Scientist: This site on a SnoaL-like domain-containing protein from Bacteroidota mixes greasy helical side chains with charged groups and exposed loop backbone. How does a minibinder cover the first while satisfying the rest?

The target is: MKKFLFLGLVASLLLSCAQPNPYETKLPDFRENAKVVHALFDALENEDLEAAASFYSEETQFNPPAFGGKVLNKTELMELYGGMMQLMNNIKANDRDFYPGVDNNFYPDGSVRAYIRWTADAENGAIGEIKAYEVFRFNEEHKITEVDEYLDNTGLLNAITAASE

The starting binder, 69 residues long, is: SLEDMSNKELLRKYKKLLKQIAEVRKNLKSEEDKKRLKELRKEAISVVVVYIKNGAGGGTFPVPSPEDD

Backbone model:
């Protein structure tokens, strides 16, 4: 009985040490989701709109960088990508730095924080380079459900407008 | 002129130009095709510039309608 009680105590301590660590529970999801974002950016660089669309859930919300900008659904976002591809050559997602996002308790939540330098060649030379911060959120199937994008939108629009004057 | 067009007309023109660009790109073989592509892209960018100057997109790049107007 004493050996069984001690063994039961040790087993309880081992189970406590083996409990999910909240810092590590979602890191496997982050690693898988980061591969999805890399594949998305590769698809965009290759002008593979069908592959790009395949990474998004049907419930996608894209929150644009502009103050007062319209939230886009998946269909509208694919039209935006398609428009950019028709207007520009050599779209590149450079300097990709991906980090795990966290919830309000500071635990990884499976989201991907992406820092990118986007470049492209446009006929008027207006859109050559922009740094962006993009937050990707996912469902349990590793499909994108929400994107928040942050960049100097006013600087971008002023450059486009000035280059056409 | 583009500046006389409504924002709805600008988006319809933009969508049409994107379709024409896509068609030229599918069969991009000759120097004439490459010249046509450049002309279409310049025209589409001009529509984008007017659309942005109108403030119509709230500071966003135009998104063509999924359906024809």
């Amino acid at each position: 009985m004493k050996k069984f009680l001690f063994l039961g105590l040790v087993a309880s301590l081992l189970l406590s040490c083996a409990q999910p660590n909240p810092y590590e529970t979602k890191l496997p999801d982050f690693r898988e989701n980061a591969k999805v974002v890399h594949a998305l950016f590769d698809a965009l660089e290759n002008e593979d709109l069908e592959a790009a669309a395949s990474f998004y859930s049907e419930e996608t919300q894209f929150n644009p960088p502009a103050f007062g900008g319209k939230v886009l659904n998946k269909t509208e976002l694919m039209e935006l990508y398609g428009g950019m591809m028709q207007l520009m050559n050599n779209i590149k997602a450079n300097d990709r730095d991906f980090y795990p996002g966290v919830d309000n308790n500071f635990y990884p939540d499976g989201s991907v924080r992406a820092y990118i330098r986007w470049t492209a060649d446009a006929e008027n030379g207006a859109i050559g380079e922009i740094k962006a911060y993009e937050v990707f959120r996912f469902n349990e199937e590793h499909k994108i459900t929400e994107v928040d994008e942050y960049l100097d939108n006013t600087g971008l629009l002023n450059a486009i407008t000035a280059a056409s004057e | 002129s583009l500046e006389d067009m409504s924002n709805k007309e600008l988006l319809r023109k933009y969508k049409k130009l994107l379709k024409q660009i896509a068609e030229v790109r599918k069969n991009l073989k000759s120097e004439e095709d490459k010249k046509r592509l450049k002309e279409l892209r310049k025209e589409a960018i001009s529509v984008v510039v007017v659309y942005i100057k109108n403030g119509a997109g709230g500071g966003t790049f135009p998104v063509p309608s999924p359906e024809d107007d």

Colleague: It uses two helices and a following loop. All structures and outcomes here are computed, with no binding measured.

Scientist: Compare the binder mutant p.Ile52Met + p.Gly58Ile with the start: which binds more tightly?

Colleague: The mutant, by prediction, so it becomes the working design. Met52, in the second helix, rests against target Leu157 as isoleucine does, while loop residue 58 only grazes the target either way. Binder Ile45 loses target Asn124, and binder Lys53 its salt bridge to target Glu165. The contacts don't explain the gain.

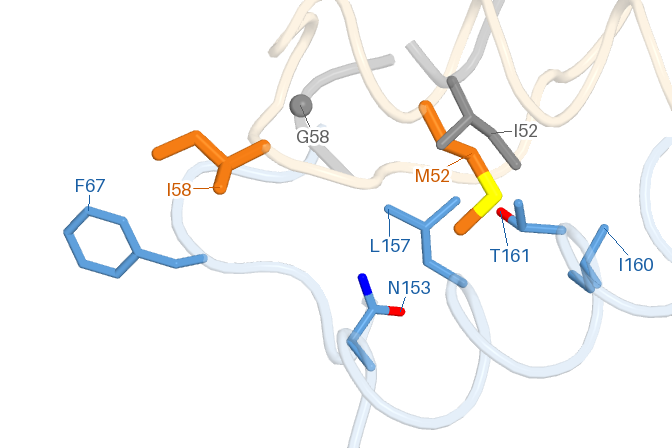
The p.Ile52Met + p.Gly58Ile replacements, old side chains gray and new orange, with target Phe67, Asn153 and Leu157 in blue. In every panel, a dashed line is a polar contact in that particular model; some don't hold up in repeat predictions, and the text doesn't count them.

Scientist: Would p.Arg25Lys lose grip on the target?

Colleague: Yes, its predicted grip loosens, so arginine stays. From the first helix, Arg25 forms a salt bridge with target Glu47 and hydrogen bonds to target Gln86 and the Met85 backbone. Lysine hardly reaches them, suggesting that charge cannot substitute for arginine's length and multiple donors.

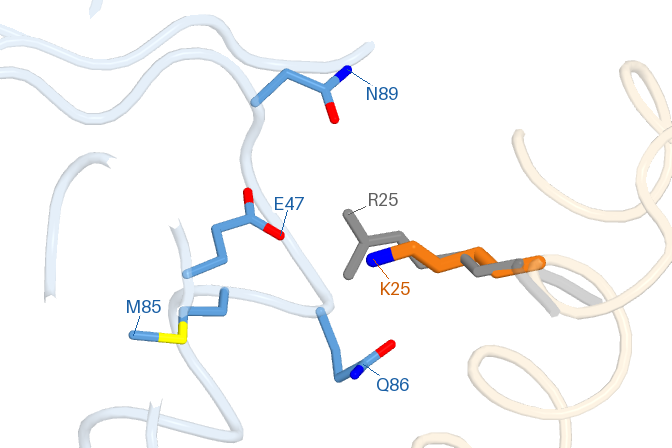
The p.Arg25Lys replacement beside target Glu47, Met85 and Gln86.

Scientist: How does p.Phe61Trp compare in affinity?

Colleague: It is predicted to outperform the working design, and is kept. In the binder's loop, phenylalanine contacts target Leu80, Met84 and Leu87. Tryptophan keeps the first two and trades the third for target Met88, Ile127 and Ile160. Its larger ring probably fills this hydrophobic patch better.

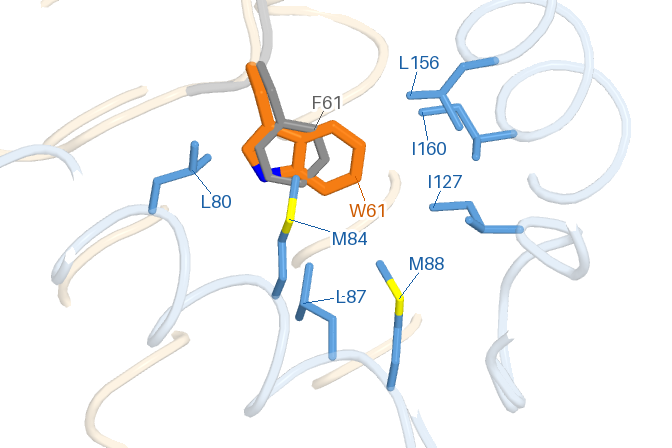
The p.Phe61Trp replacement among target Leu80, Met84, Ile127 and Ile160.

Scientist: If p.Ile58Gly + p.Thr60Gln were the only difference, would binding remain the same?

Colleague: No, modelled binding increases, and both carry forward. Where threonine skims the surface, Gln60 lies against target Pro64, Gly69 and Lys70 and hydrogen bonds to that lysine's backbone. Binder Gly57 also gains a backbone bond with target Gly69. Glutamine's reach and the flexibility of the lightly touching Gly58 may both help, but their shares can't be separated.

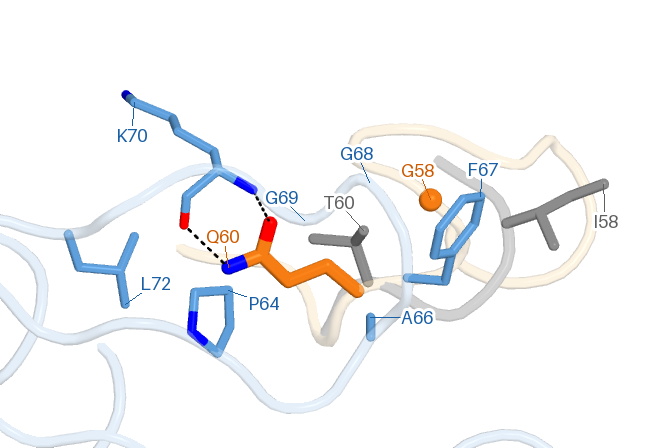
The p.Ile58Gly + p.Thr60Gln replacements near target Pro64, Gly69 and Lys70.

Scientist: What's the verdict on p.Arg41Lys?

Colleague: Neutral: predicted binding is about the same, and arginine stays. Arg41, in the second helix, hydrogen bonds to target Asn89 and the Gln86 backbone. Lysine instead pairs with target Glu123, and both touch target Leu87. Binder Ala44 and Ile45 gain packing while Ile21 and Arg25 lose contacts, including the latter's salt bridge, so the changes may cancel.

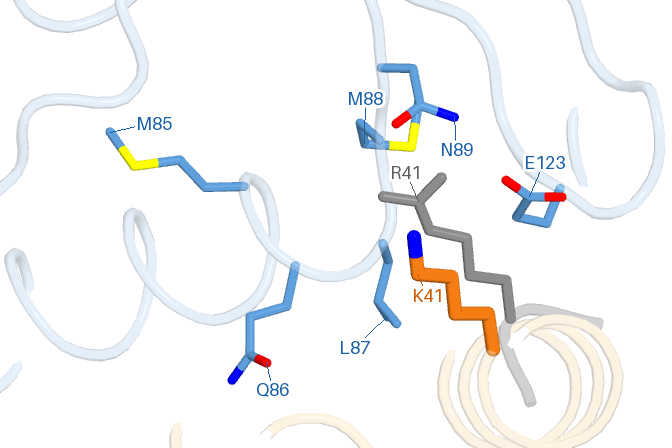
The p.Arg41Lys replacement with target Gln86, Leu87, Asn89 and Glu123.

Scientist: Which binds more tightly, p.Gly58Phe + p.Gln60Gly or the working design?

Colleague: The working design, by a wide predicted margin. Phe58 finds little to touch, and Gly60 gives up glutamine's hold on the target loop. The binder shifts, gaining a little contact through its helices but losing the backbone bonds from its Gly57 and Gly59 to target Gly69 and Asn153. Either replacement could be responsible.

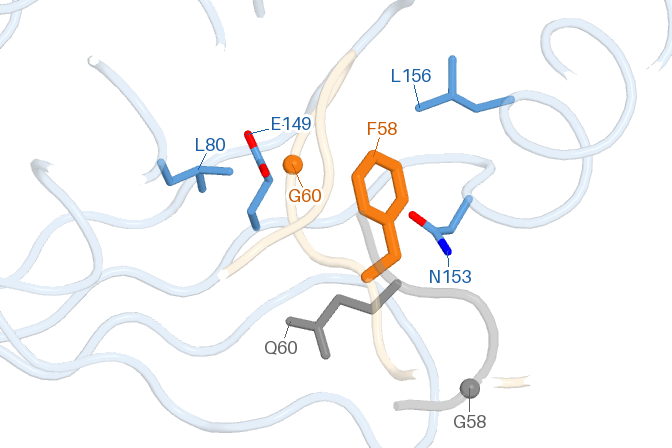
The p.Gly58Phe + p.Gln60Gly replacements near target Leu80, Glu149, Asn153 and Leu156, with the old binder laid onto the new pose.

Scientist: Would p.Ala22Phe loosen the grip?

Colleague: No, the expected grip stays about the same, and alanine remains. The ring, on the first helix, leans on target Gln86, which alanine only brushes. Covering that polar side chain apparently adds little.

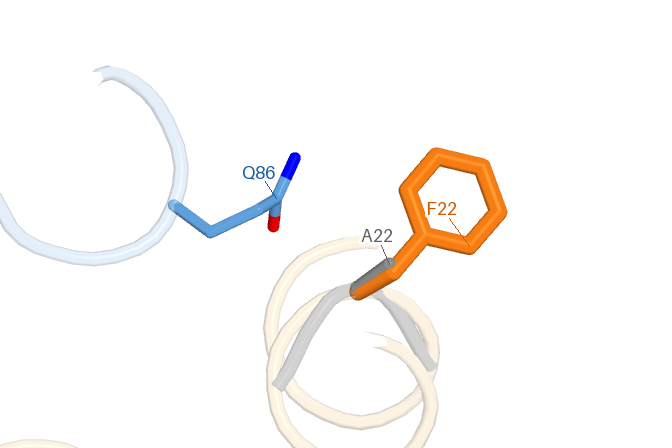
The p.Ala22Phe replacement beside target Gln86.

Scientist: I'd like to know how p.Arg25Thr + p.Ile45Glu compares in affinity.

Colleague: It falls far short in the prediction and is dropped. No reliable bound arrangement emerges, so any explanation is inference. Threonine is probably too short for Arg25's polar network, and Glu45 puts a charge on the second helix where isoleucine lightly meets target Leu87 and Ile160. Neither is tested alone.

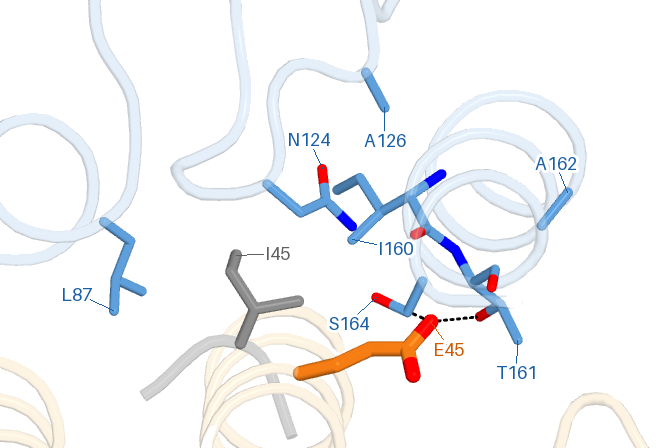
The p.Ile45Glu replacement near target Leu87, Asn124, Ala126 and Ile160.

Scientist: With p.Arg41Glu as the only difference, would binding hold steady?

Colleague: No, it is predicted to fall sharply, so Arg41 stays. The mutant can't be placed with confidence. Glutamate cannot donate arginine's hydrogen bonds and may be repelled by target Glu123, which would also fit lysine being tolerated.

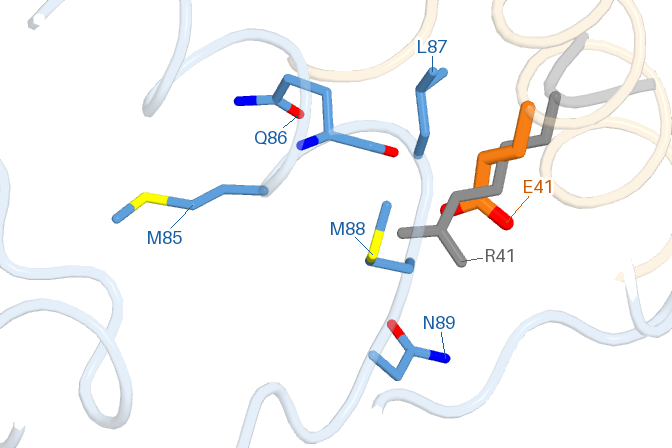
The p.Arg41Glu mutant laid onto the earlier pose, by target Gln86, Leu87 and Asn89.

Scientist: And the verdict on p.Val49Ile?

Colleague: Neutral, with computed binding essentially unchanged, so valine stays. From the second helix, valine meets target Ile160 and Thr161, whereas isoleucine settles only against the former. The extra carbon brings no evident benefit.

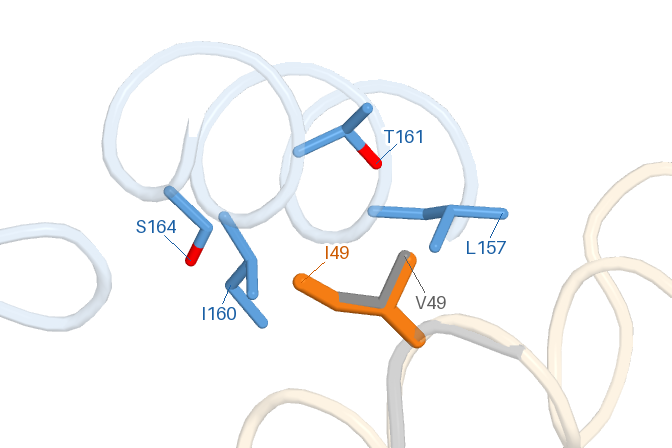
The p.Val49Ile replacement next to target Ile160 and Thr161.

Scientist: Between p.Ile21His + p.Trp61Glu and the working design, which binds more tightly?

Colleague: The working design, by far, according to the prediction. The mutant has no trustworthy pose. Glutamate would put a charge into the hydrophobic patch that Trp61 fills, a plausible cause, but histidine may also disturb Ile21's contact from the first helix to target Gln86.

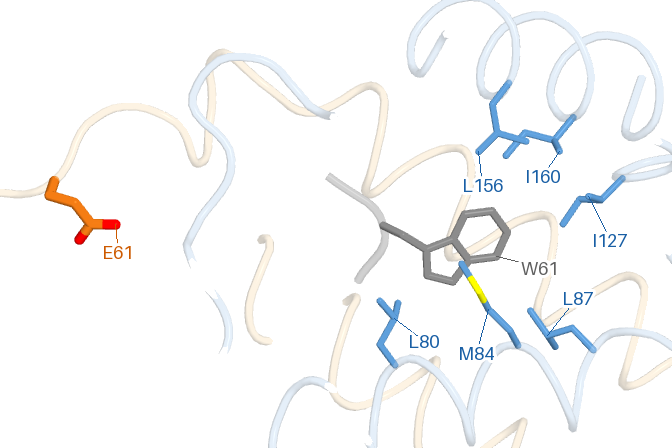
The p.Trp61Glu replacement laid onto the earlier pose, among target Leu80, Met84, Ile127 and Ile160.

Scientist: Would p.Ile45Val lose grip?

Colleague: No, its modelled grip is much the same, and isoleucine is retained. Valine nestles against target Asn124, while isoleucine makes only glancing contacts, so this position seems to contribute little with either.

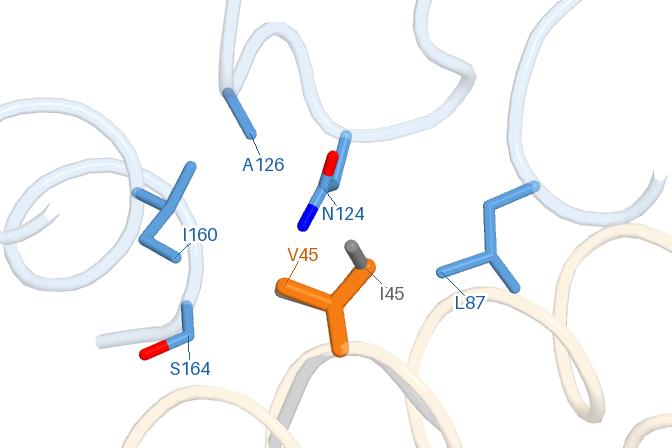
The p.Ile45Val replacement near target Leu87, Asn124 and Ala126.

Scientist: How does the affinity of p.Leu18Phe + p.Arg41Tyr compare?

Colleague: It is predicted to fall far short and is set aside, with no dependable pose to inspect. Leu18, in the first helix, fits against target Gly83, Gln86 and Leu87, where a ring might crowd. Tyrosine also removes Arg41's charge, so the blame can't be assigned.

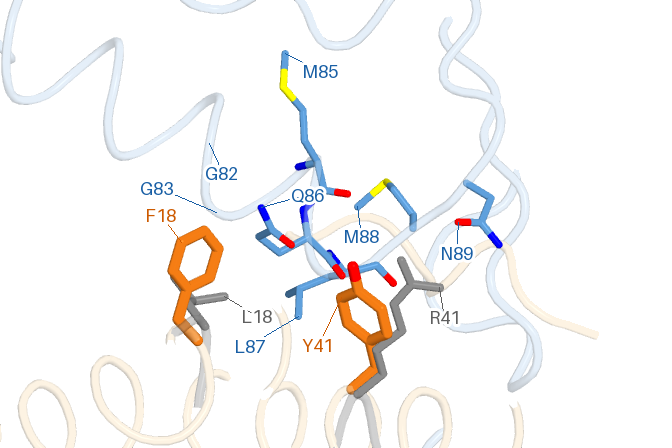
The p.Leu18Phe + p.Arg41Tyr mutant laid onto the earlier pose, by target Gly83, Gln86, Leu87 and Asn89.

Scientist: Would binding remain the same with just p.Gly59Val?

Colleague: No, computed binding decreases, so glycine stays. Valine keeps the backbone bond to target Asn153 and adds contact with target Leu157, while binder Pro64 meets target Glu79. Those contacts don't explain the loss; perhaps the loop needs glycine's backbone freedom.

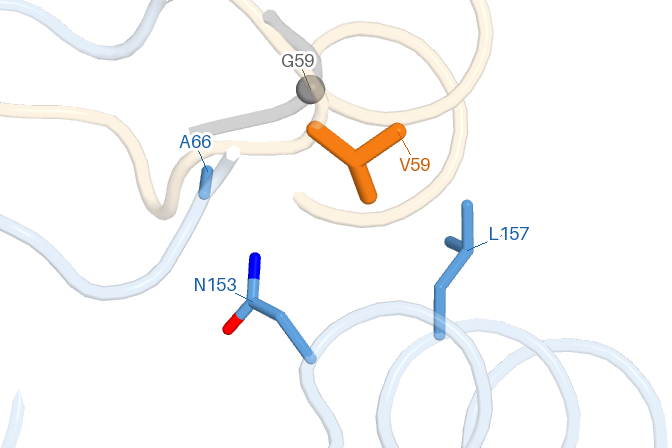
The p.Gly59Val replacement with target Ala66, Asn153 and Leu157.

Scientist: What's the verdict on p.Val63Ile?

Colleague: Neutral for predicted binding, and valine remains. Both side chains reach from the loop to target Leu72, Glu76 and Leu80. Ile63 and binder Pro64 add target Glu79, but binder Gly57 loses its backbone bond, possibly an even trade.

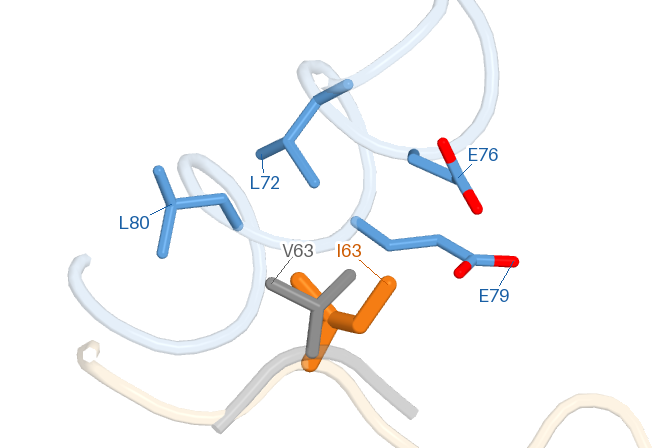
The p.Val63Ile replacement against target Leu72, Glu76, Glu79 and Leu80.

Scientist: Compare p.Met52Phe with the working design: which binds more tightly?

Colleague: The working design is predicted to, so methionine stays. Both residues contact target Leu157, but with phenylalanine, binder Lys53 leaves target Leu157 and Thr161, and binder Gly57 loses its backbone bond, although binder Ile45 gains target Asn124. The rigid ring may displace its neighbours.

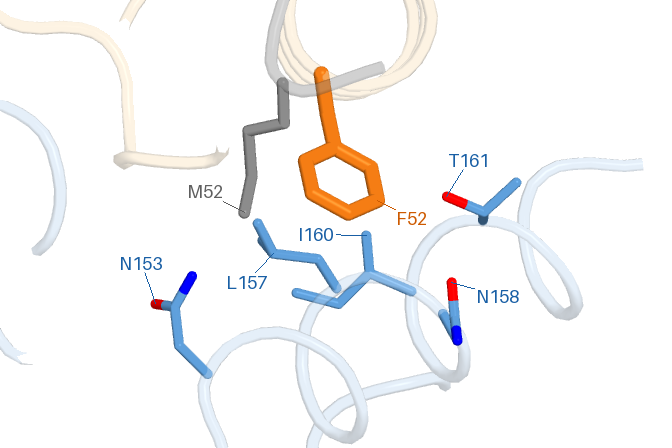
The p.Met52Phe replacement near target Asn153, Leu157 and Thr161.

Scientist: Which design is best overall?

Colleague: The one carrying p.Ile52Met + p.Thr60Gln + p.Phe61Trp. It is predicted to bind far better than the start, with a confidently modelled interface.

Its sequence is: SLEDMSNKELLRKYKKLLKQIAEVRKNLKSEEDKKRLKELRKEAISVVVVYMKNGAGGGQWPVPSPEDD

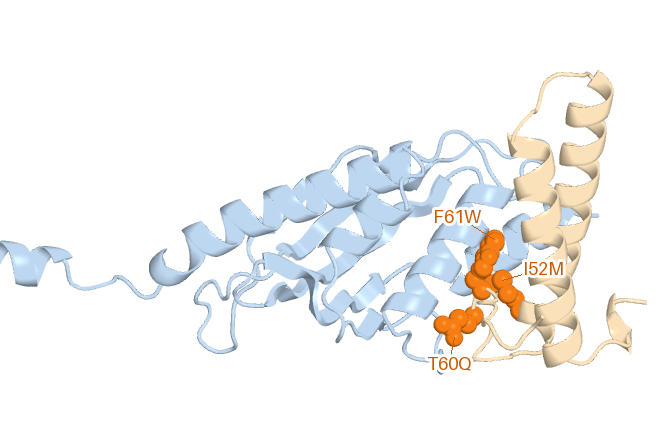
The whole final complex, target pale blue and binder pale orange, with side chains that differ from the start as orange spheres.

Scientist: So what does this target want from a binder?

Colleague: In the binder's loop, the predictions favor a large aromatic, Trp61, against target Leu80, Met84, Ile127, Leu156 and Ile160. They also favor glycine at 59 and, though tested only together, Gly58 with Gln60 bonding to the target's loop backbone. On the binder's helices, they favor arginine at 25 facing target Glu47, a positive side chain at 41, and flexible methionine over phenylalanine at 52.

Small aliphatic swaps at binder positions 45, 49 and 63, or a ring at 22, change little. The predictions argue against lysine at 25, an acid at 41, valine at 59 and, less certainly because they come from paired replacements, acids at 45 or 61 and rings at 18, 41 or 58.